Researcher: The target is an ArnR1-like winged helix-turn-helix domain-containing protein from Nitrososphaerota: MSVPNILRAISDDKSIVLFNTIALASGGDILISSLKLTRKQYYSRISALIKAELIKRQNGKYILTSFGKIVYDFQAKVGHAVTNYWKLKAIDSFDISAAIDGVAKDECNKIIETLIDNQEIKKILIAKLC

The starting nanobody is: QVQLQESGGGLVQAGGSLRLSCAASGQTSSIVEYGWFRQAPGKEREFVALIDRSDGSTYYADSVQGRFTISRDNAETTVYLQMNSLKPEDTAVYYCAADRRERYVVFDDWDYWGQGTQVTVSS

Here is the predicted structure of the unmutated complex.
């Protein structure tokens, strides 16, 4: 099992939404008509998710494995980064390194806290930039 | 209403072949897709193969790819599963399934199911 193979299993728009739908159903019935998958496309994607050990069948339903739950958390962070893309671009445009050379870490924290609402992204940026 | 009846199951030695049949009766003109599933004792039912009525395209589970072939007769009321190079892990009850109209999947289920036919592969 390899990281590229895991990422490949959720690499297209329908596969990642299917994975998220299974995660949010928490063992309940999944409603996936909005994905507009034929049965061939559905079983192909289910097979790939099972092969990546992200989901399993239990009591006639698909659920996330323990491994799948961890992968779900990490890919959700990617989604949060995408949602905040322009704020991240704005942060890159600031000369934070020059300000940090002459400034306490509190000012760096304030810039990030002003621009970013998402707590997980905030934590990552503070750890990496300040 | 559609009824599905499987036949052709039995006992076969590893490396052997069987052909399963699924006869559809009733309002079969509304069926757009057929599938085969299997369930070994104590395990979850798993997908084996499907065939789309409109374009004849097929899809197979990885575990049977290259060994099993799904097909249908010209009248499109009988579906076959040709099973070659059989292995002991192919031992299961095999079920035929059908859907009435081509549409996107809503739930992980099919409109009609047969009662199943036992396939036993001895080593």
């Amino acid at each position: 099992m390899s990281v590229p193979n895991i990422l490949r299993a959720i690499s297209d728009d329908k596969s990642i939404v299917l994975f998220n739908t299974i995660a949010l159903a928490s063992g309940g019935d999944i409603l996936i008509s909005s994905l507009k998958l034929t049965r061939k496309q559905y079983y192909s994607r289910i097979s790939a998710l099972i092969k990546a050990e992200l989901i399993k069948r239990q009591n006639g339903k698909y659920i996330l494995t323990s491994f799948g739950k961890i992968v779900y958390d990490f890919q959700a962070k990617v989604g949060h980064a995408v949602t905040n893309y322009w704020k991240l671009k704005a942060i890159d445009s600031f000369d934070i390194s020059a300000a940090i050379d002459g400034v306490a870490k509190d000012e760096c924290n304030k810039i990030i806290e002003t621009l970013i609402d998402n707590q997980e992204i905030k934590k990552i940026l503070i750890a990496k930039l300040c | 209403q559609v009824q599905l009846q499987e036949s052709g199951g039995g006992l076969v030695q590893a490396g052997g072949s069987l052909r399963l049949s699924c006869a559809a009766s009733g309002q079969t003109s509304s069926i757009v897709e057929y599938g085969w599933f299997r369930q070994a004792p104590g395990k979850e039912r798993e997908f084996v193969a499907l065939i789309d009525r409109s374009d004849g395209s097929t899809y197979y589970a990885d575990s049977v790819q290259g060994r099993f072939t799904i097909s249908r007769d010209n009248a499109e009321t009988t579906v076959y599963l040709q099973m070659n190079s059989l292995k002991p892990e192919d031992t299961a009850v095999y079920y035929c399934a059908a859907d009435r109209r081509e549409r996107y999947v809503v739930f992980d289920d099919w409109d009609y199911w047969g009662q199943g036919t036992q396939v036993t592969v001895s080593s």

Modeller: Every structure and binding outcome here is a computational prediction, not a measurement.

Researcher: Numbering each chain sequentially, what's the predicted effect of the binder swap Y104I on binding?

Modeller: Positive. In CDR3, Tyr104 rests against target Lys36 and Leu37. Ile104 contacts target Leu37 and Tyr42, and takes over the backbone hydrogen bond to Leu37 from binder Val105. Binder Glu33 also gains a salt bridge to target Arg39. The smaller side chain may let the loop settle better. This becomes the parent sequence.

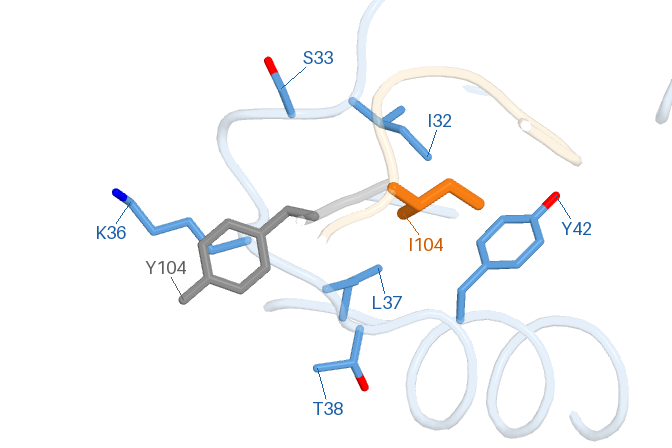
Y104I beside target Lys36, Leu37 and Tyr42, with the old side chain gray, the new one orange and target residues blue. The close-ups each come from a single predicted structure, whose polar contacts are dashed; some don't hold up in repeat predictions, and the text doesn't count them.

Researcher: How does Y59D+D108N affect the computed favourability of binding?

Modeller: It goes down, and the pose moves. In CDR2, Tyr59 lies against target Lys40, Tyr43 and Ser44, whereas Asp59 touches Lys40 and bonds to the Arg39 and Lys40 backbone. In CDR3, Asn108 gives up Asp108's salt bridge to target Arg57 and hydrogen bonds to Tyr42, bonding to the Gly60 backbone instead. Either swap could be responsible, and neither is kept.

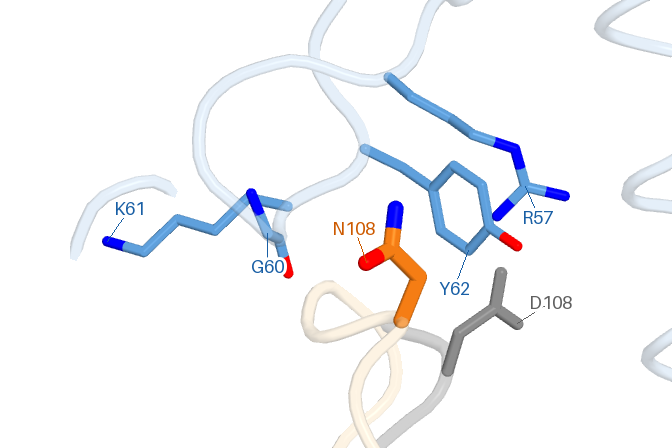
D108N near target Arg57, Gly60 and Tyr62, with the old binder overlaid on the new pose.

Researcher: Is binding predicted to be tighter or looser after E33Q?

Modeller: Much looser. Glu33, in CDR1, pairs with target Arg39, and glutamine has a similar shape without the charge. The variant has no reliable pose, however, so the contacts cannot establish that the missing salt bridge is the cause.

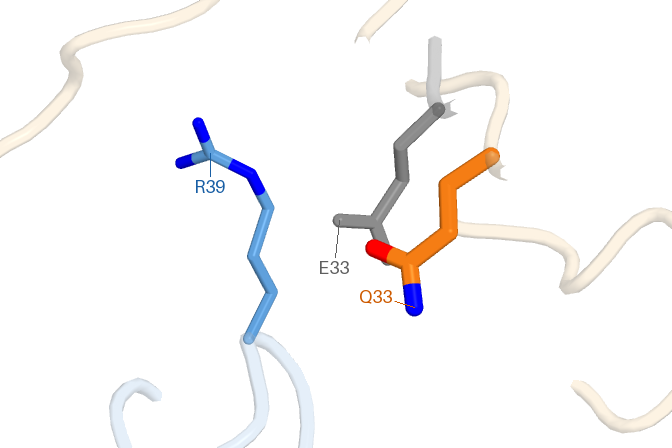
E33Q beside target Arg39.

Researcher: What does I104D+V105T do to the modelled strength of the complex?

Modeller: Weakens it greatly. Asp104 leaves target Leu37 and Tyr42 for Leu31 and Ser33. Thr105 keeps Val105's backbone bond to target Ile32 but loses the one to Ser33. A charge may be unwelcome in isoleucine's largely nonpolar spot, though this round doesn't separate the swaps.

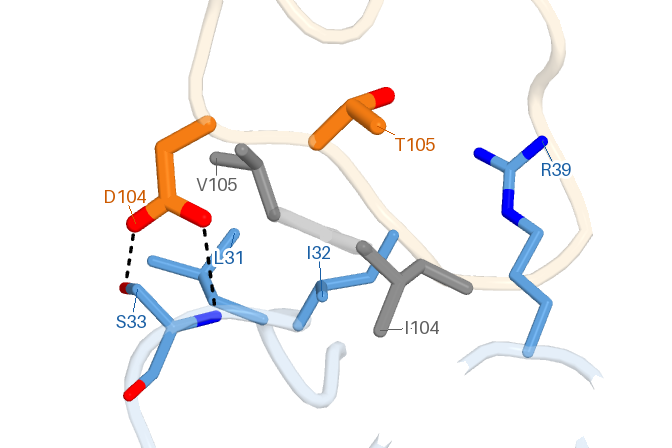
I104D+V105T near target Leu31, Ile32 and Ser33, with the old binder overlaid on the new pose.

Researcher: What's the predicted effect of I104V?

Modeller: Neutral. Val104 keeps the backbone bond to target Leu37 and the contact with Tyr42, and also meets Ile32 and Arg39. Either branched hydrophobic residue seems to suit this spot. The parent sequence retains isoleucine.

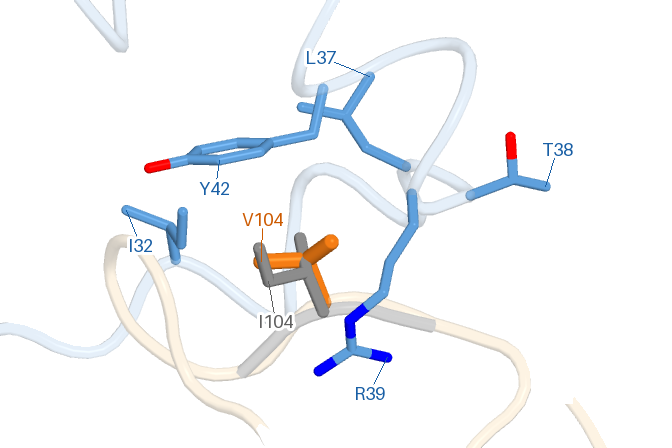
I104V among target Ile32, Leu37, Arg39 and Tyr42.

Researcher: How is the expected favourability of binding affected by F107W?

Modeller: It goes down. Phe107, in CDR3, nestles among target Leu18, Thr21, Ile22, Ile32, Tyr42, Ile46 and Tyr62, a mostly hydrophobic pocket. Trp107 lies instead against target Gly28, Ile30, Lys61 and Tyr62, which suggests that the larger ring doesn't fit inside.

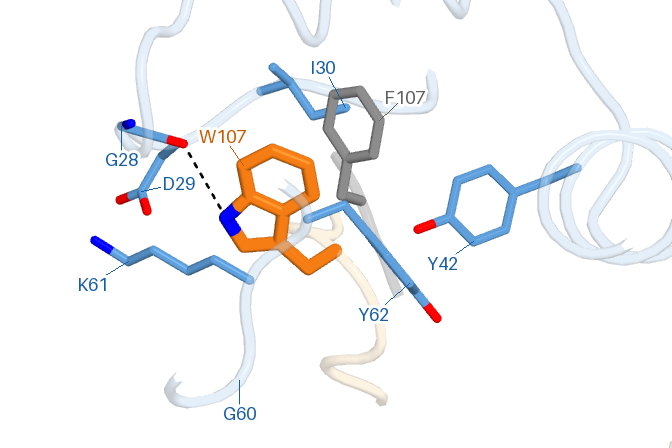
F107W near target Gly28, Ile30, Lys61 and Tyr62.

Researcher: Tighter or looser in the predictions after D108L?

Modeller: Far looser. Binder Asp108 forms a salt bridge with target Arg57, hydrogen-bonds to Tyr42 and leans on Tyr62. Leu108 does none of this and only grazes target Arg39. The site appears to need the carboxylate's polar interactions.

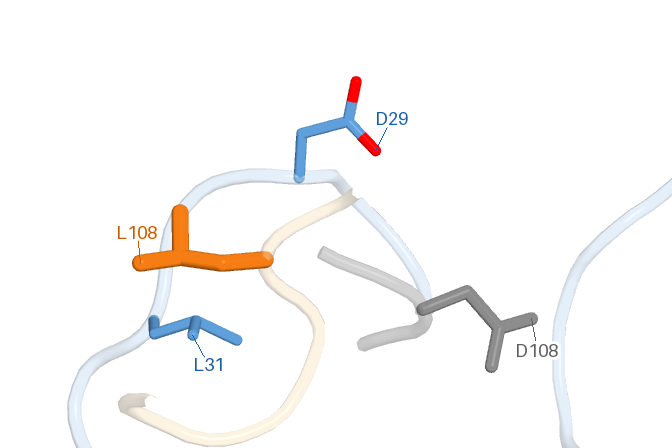
D108L with target Asp29 and Leu31, with the old binder overlaid on the new pose.

Researcher: What does D99E do to the complex's predicted strength?

Modeller: Nothing notable. Either acid at this CDR3 position sits against target Arg39 and forms a salt bridge, so the extra length seems tolerated. Nearby, binder Asp109 gains a salt bridge to that arginine, while binder Val105 loses its backbone bond to target Ser33. Asp99 stays.

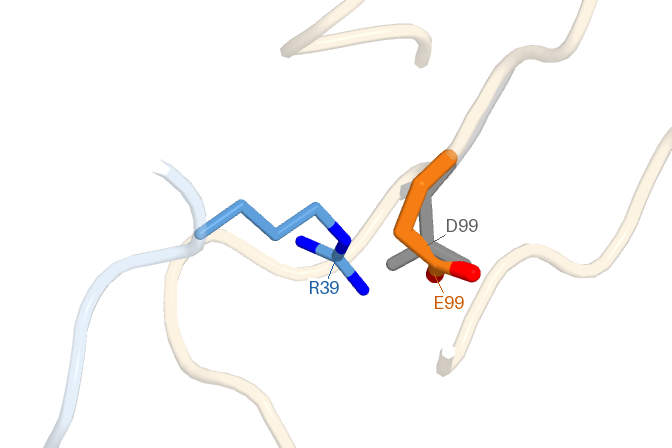
D99E beside target Arg39.

Researcher: What's the computed effect of E33L+F107R on binding?

Modeller: Strongly negative, with no dependable pose. The swaps remove an acid paired with target Arg39 and replace the pocket-filling ring with a charged side chain. Arginine plausibly suits that hydrophobic pocket poorly, but the effects can't be separated.

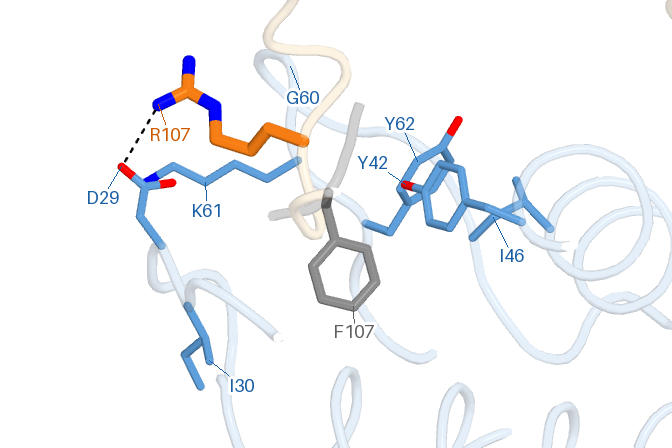
F107R near target Tyr42, Ile46 and Tyr62.

Researcher: How does predicted binding favourability respond to E33P+D109Q?

Modeller: It goes up. Pro33 still touches target Arg39 without Glu33's salt bridge, so that bridge is dispensable here. In CDR3, Gln109 bonds to the same arginine through its backbone, as Asp109 does. Binder Arg103 gains contact with target Leu37, and binder Ile104 with Arg39. The loops may sit more snugly, though neither swap can take the credit alone. Both join Y104I in the parent sequence.

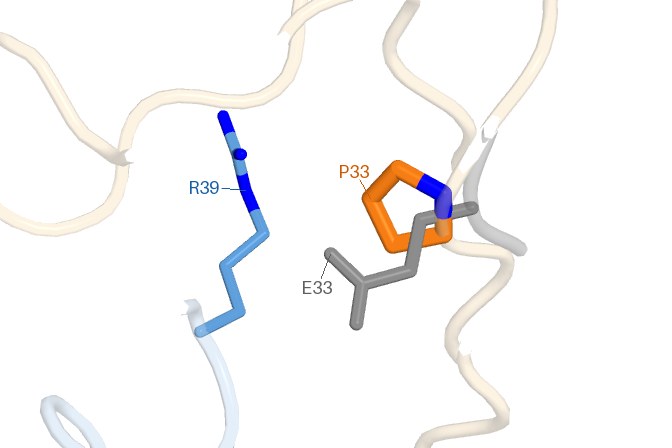
E33P beside target Arg39.

Researcher: Is tighter or looser binding expected after F107V?

Modeller: Looser. Val107 still reaches target Ile32, Tyr42 and Tyr62 and adds a backbone bond to Ile30, but loses the ring's contacts with Leu18, Thr21, Ile22, Gly27 and Ile46. Valine is probably too short to fill the pocket.

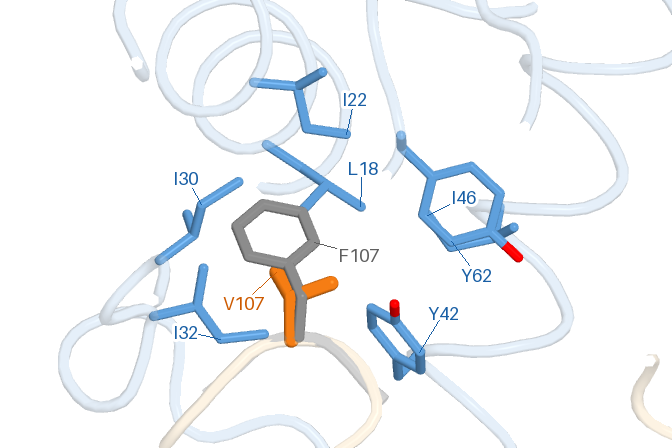
F107V with target Leu18, Ile22, Ile30, Ile32, Tyr42 and Tyr62.

Researcher: What does S57G+V105L do to the computed strength of the complex?

Modeller: Weakens it sharply, and no convincing pose emerges. Ser57, in CDR2, only brushes target Lys40, while binder Val105 pairs with the backbone of target Ile32 and Ser33. Leucine might disturb that pairing, or glycine might loosen CDR2, but the contacts don't settle it.

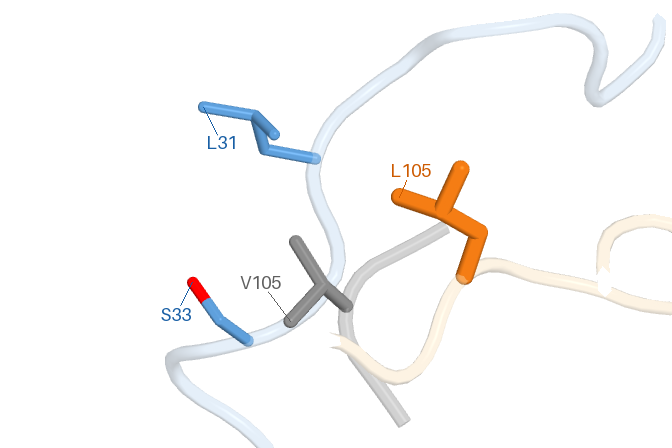
V105L near target Leu31 and Ser33, with the variant overlaid on the earlier pose.

Researcher: What's the predicted effect of I104Y+Q109D?

Modeller: Strongly negative, with no trustworthy pose. In the parent sequence, Ile104 contacts target Leu37, Arg39 and Tyr42, and Gln109's backbone bonds to Arg39. Reverting both leaves the starting nanobody with only E33P, so the proline apparently needs Ile104, Gln109 or both alongside it.

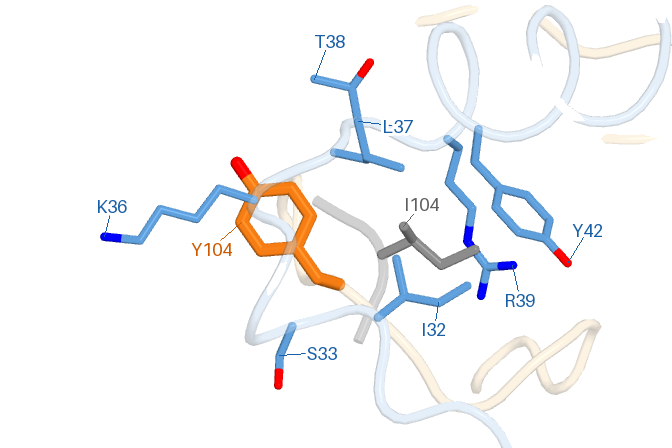
I104Y near target Lys36, Leu37, Arg39 and Tyr42.

Researcher: How does F107T+W110Q affect the modelled favourability of binding?

Modeller: It goes down, and the binder sits differently. Thr107 leaves the pocket and only skims target Ile32 and Ser33. Trp110, also in CDR3, rests on target Arg39 and Tyr43 and hydrogen-bonds to the tyrosine, whereas Gln110 finds no consistent partner. Smaller polar side chains probably can't replace the two rings' packing, though each swap's share is unclear.

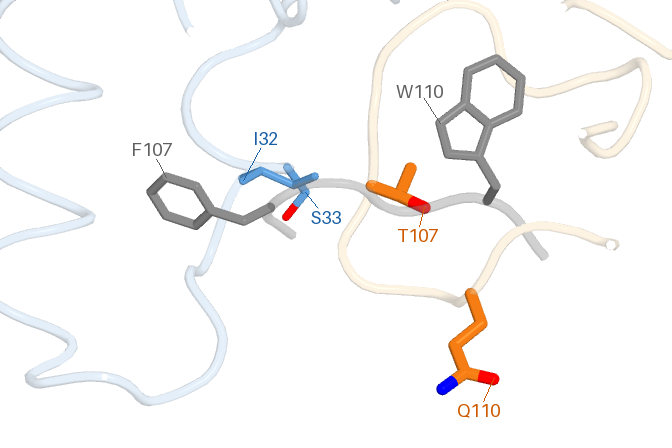
F107T+W110Q with target Ile32 and Ser33, with the old binder overlaid on the new pose.

Researcher: Tighter or looser predicted binding after Q109G?

Modeller: Much looser, and the binder can't be placed with confidence. Gln109 bonds to target Arg39 through its backbone, which glycine could also do, so that contact doesn't explain the result. Glycine may make the loop too flexible.

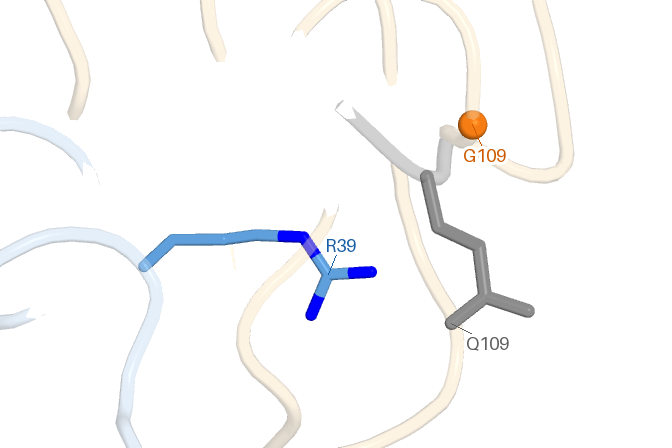
Q109G beside target Arg39, with the variant overlaid on the earlier pose.

Researcher: What does W110F do to the expected strength of the complex?

Modeller: Weakens it greatly, leaving no credible pose. Phenylalanine is still aromatic, but it lacks the ring NH that can hydrogen-bond to target Tyr43, and offers less surface to that tyrosine and Arg39. Either loss could matter.

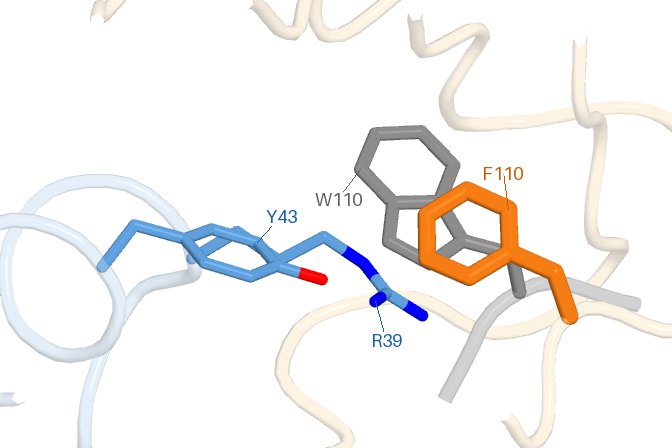
W110F beside target Arg39 and Tyr43.

Researcher: Which design comes out best overall?

Modeller: The one carrying E33P+Y104I+D109Q. It is predicted to bind far better than the starting nanobody, with moderate confidence in the interface. Its sequence is: QVQLQESGGGLVQAGGSLRLSCAASGQTSSIVPYGWFRQAPGKEREFVALIDRSDGSTYYADSVQGRFTISRDNAETTVYLQMNSLKPEDTAVYYCAADRRERIVVFDQWDYWGQGTQVTVSS

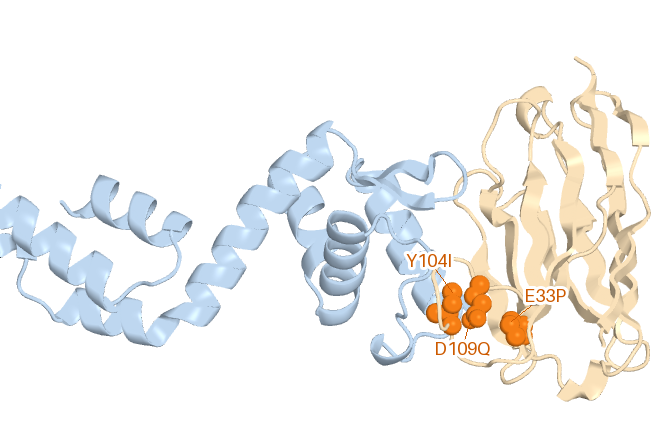
The final complex, with the target pale blue, the binder pale orange and the side chains changed by E33P+Y104I+D109Q as orange spheres.

Researcher: What does this target want from a binder?

Modeller: The predictions favour an interface led by CDR3. They prefer phenylalanine at binder position 107 for the hydrophobic pocket, aspartate at 108 for target Arg57 and Tyr42, and tryptophan at 110 against target Arg39 and Tyr43. Isoleucine or valine suits 104, which, like binder Val105, pairs with the target's backbone. Around target Arg39, either acid serves at binder position 99, and Pro33 with Gln109 is favoured as a pair. Binder Phe37, Phe47, Leu50 and Tyr59 surround target Tyr43, though no round tests them individually.

The predictions disfavour a larger or smaller side chain at 107, leucine at 108, glycine at 109, phenylalanine at 110 and a lone change to glutamine at 33. Charges at 104 or 107 also look best avoided, although that evidence comes only from paired swaps.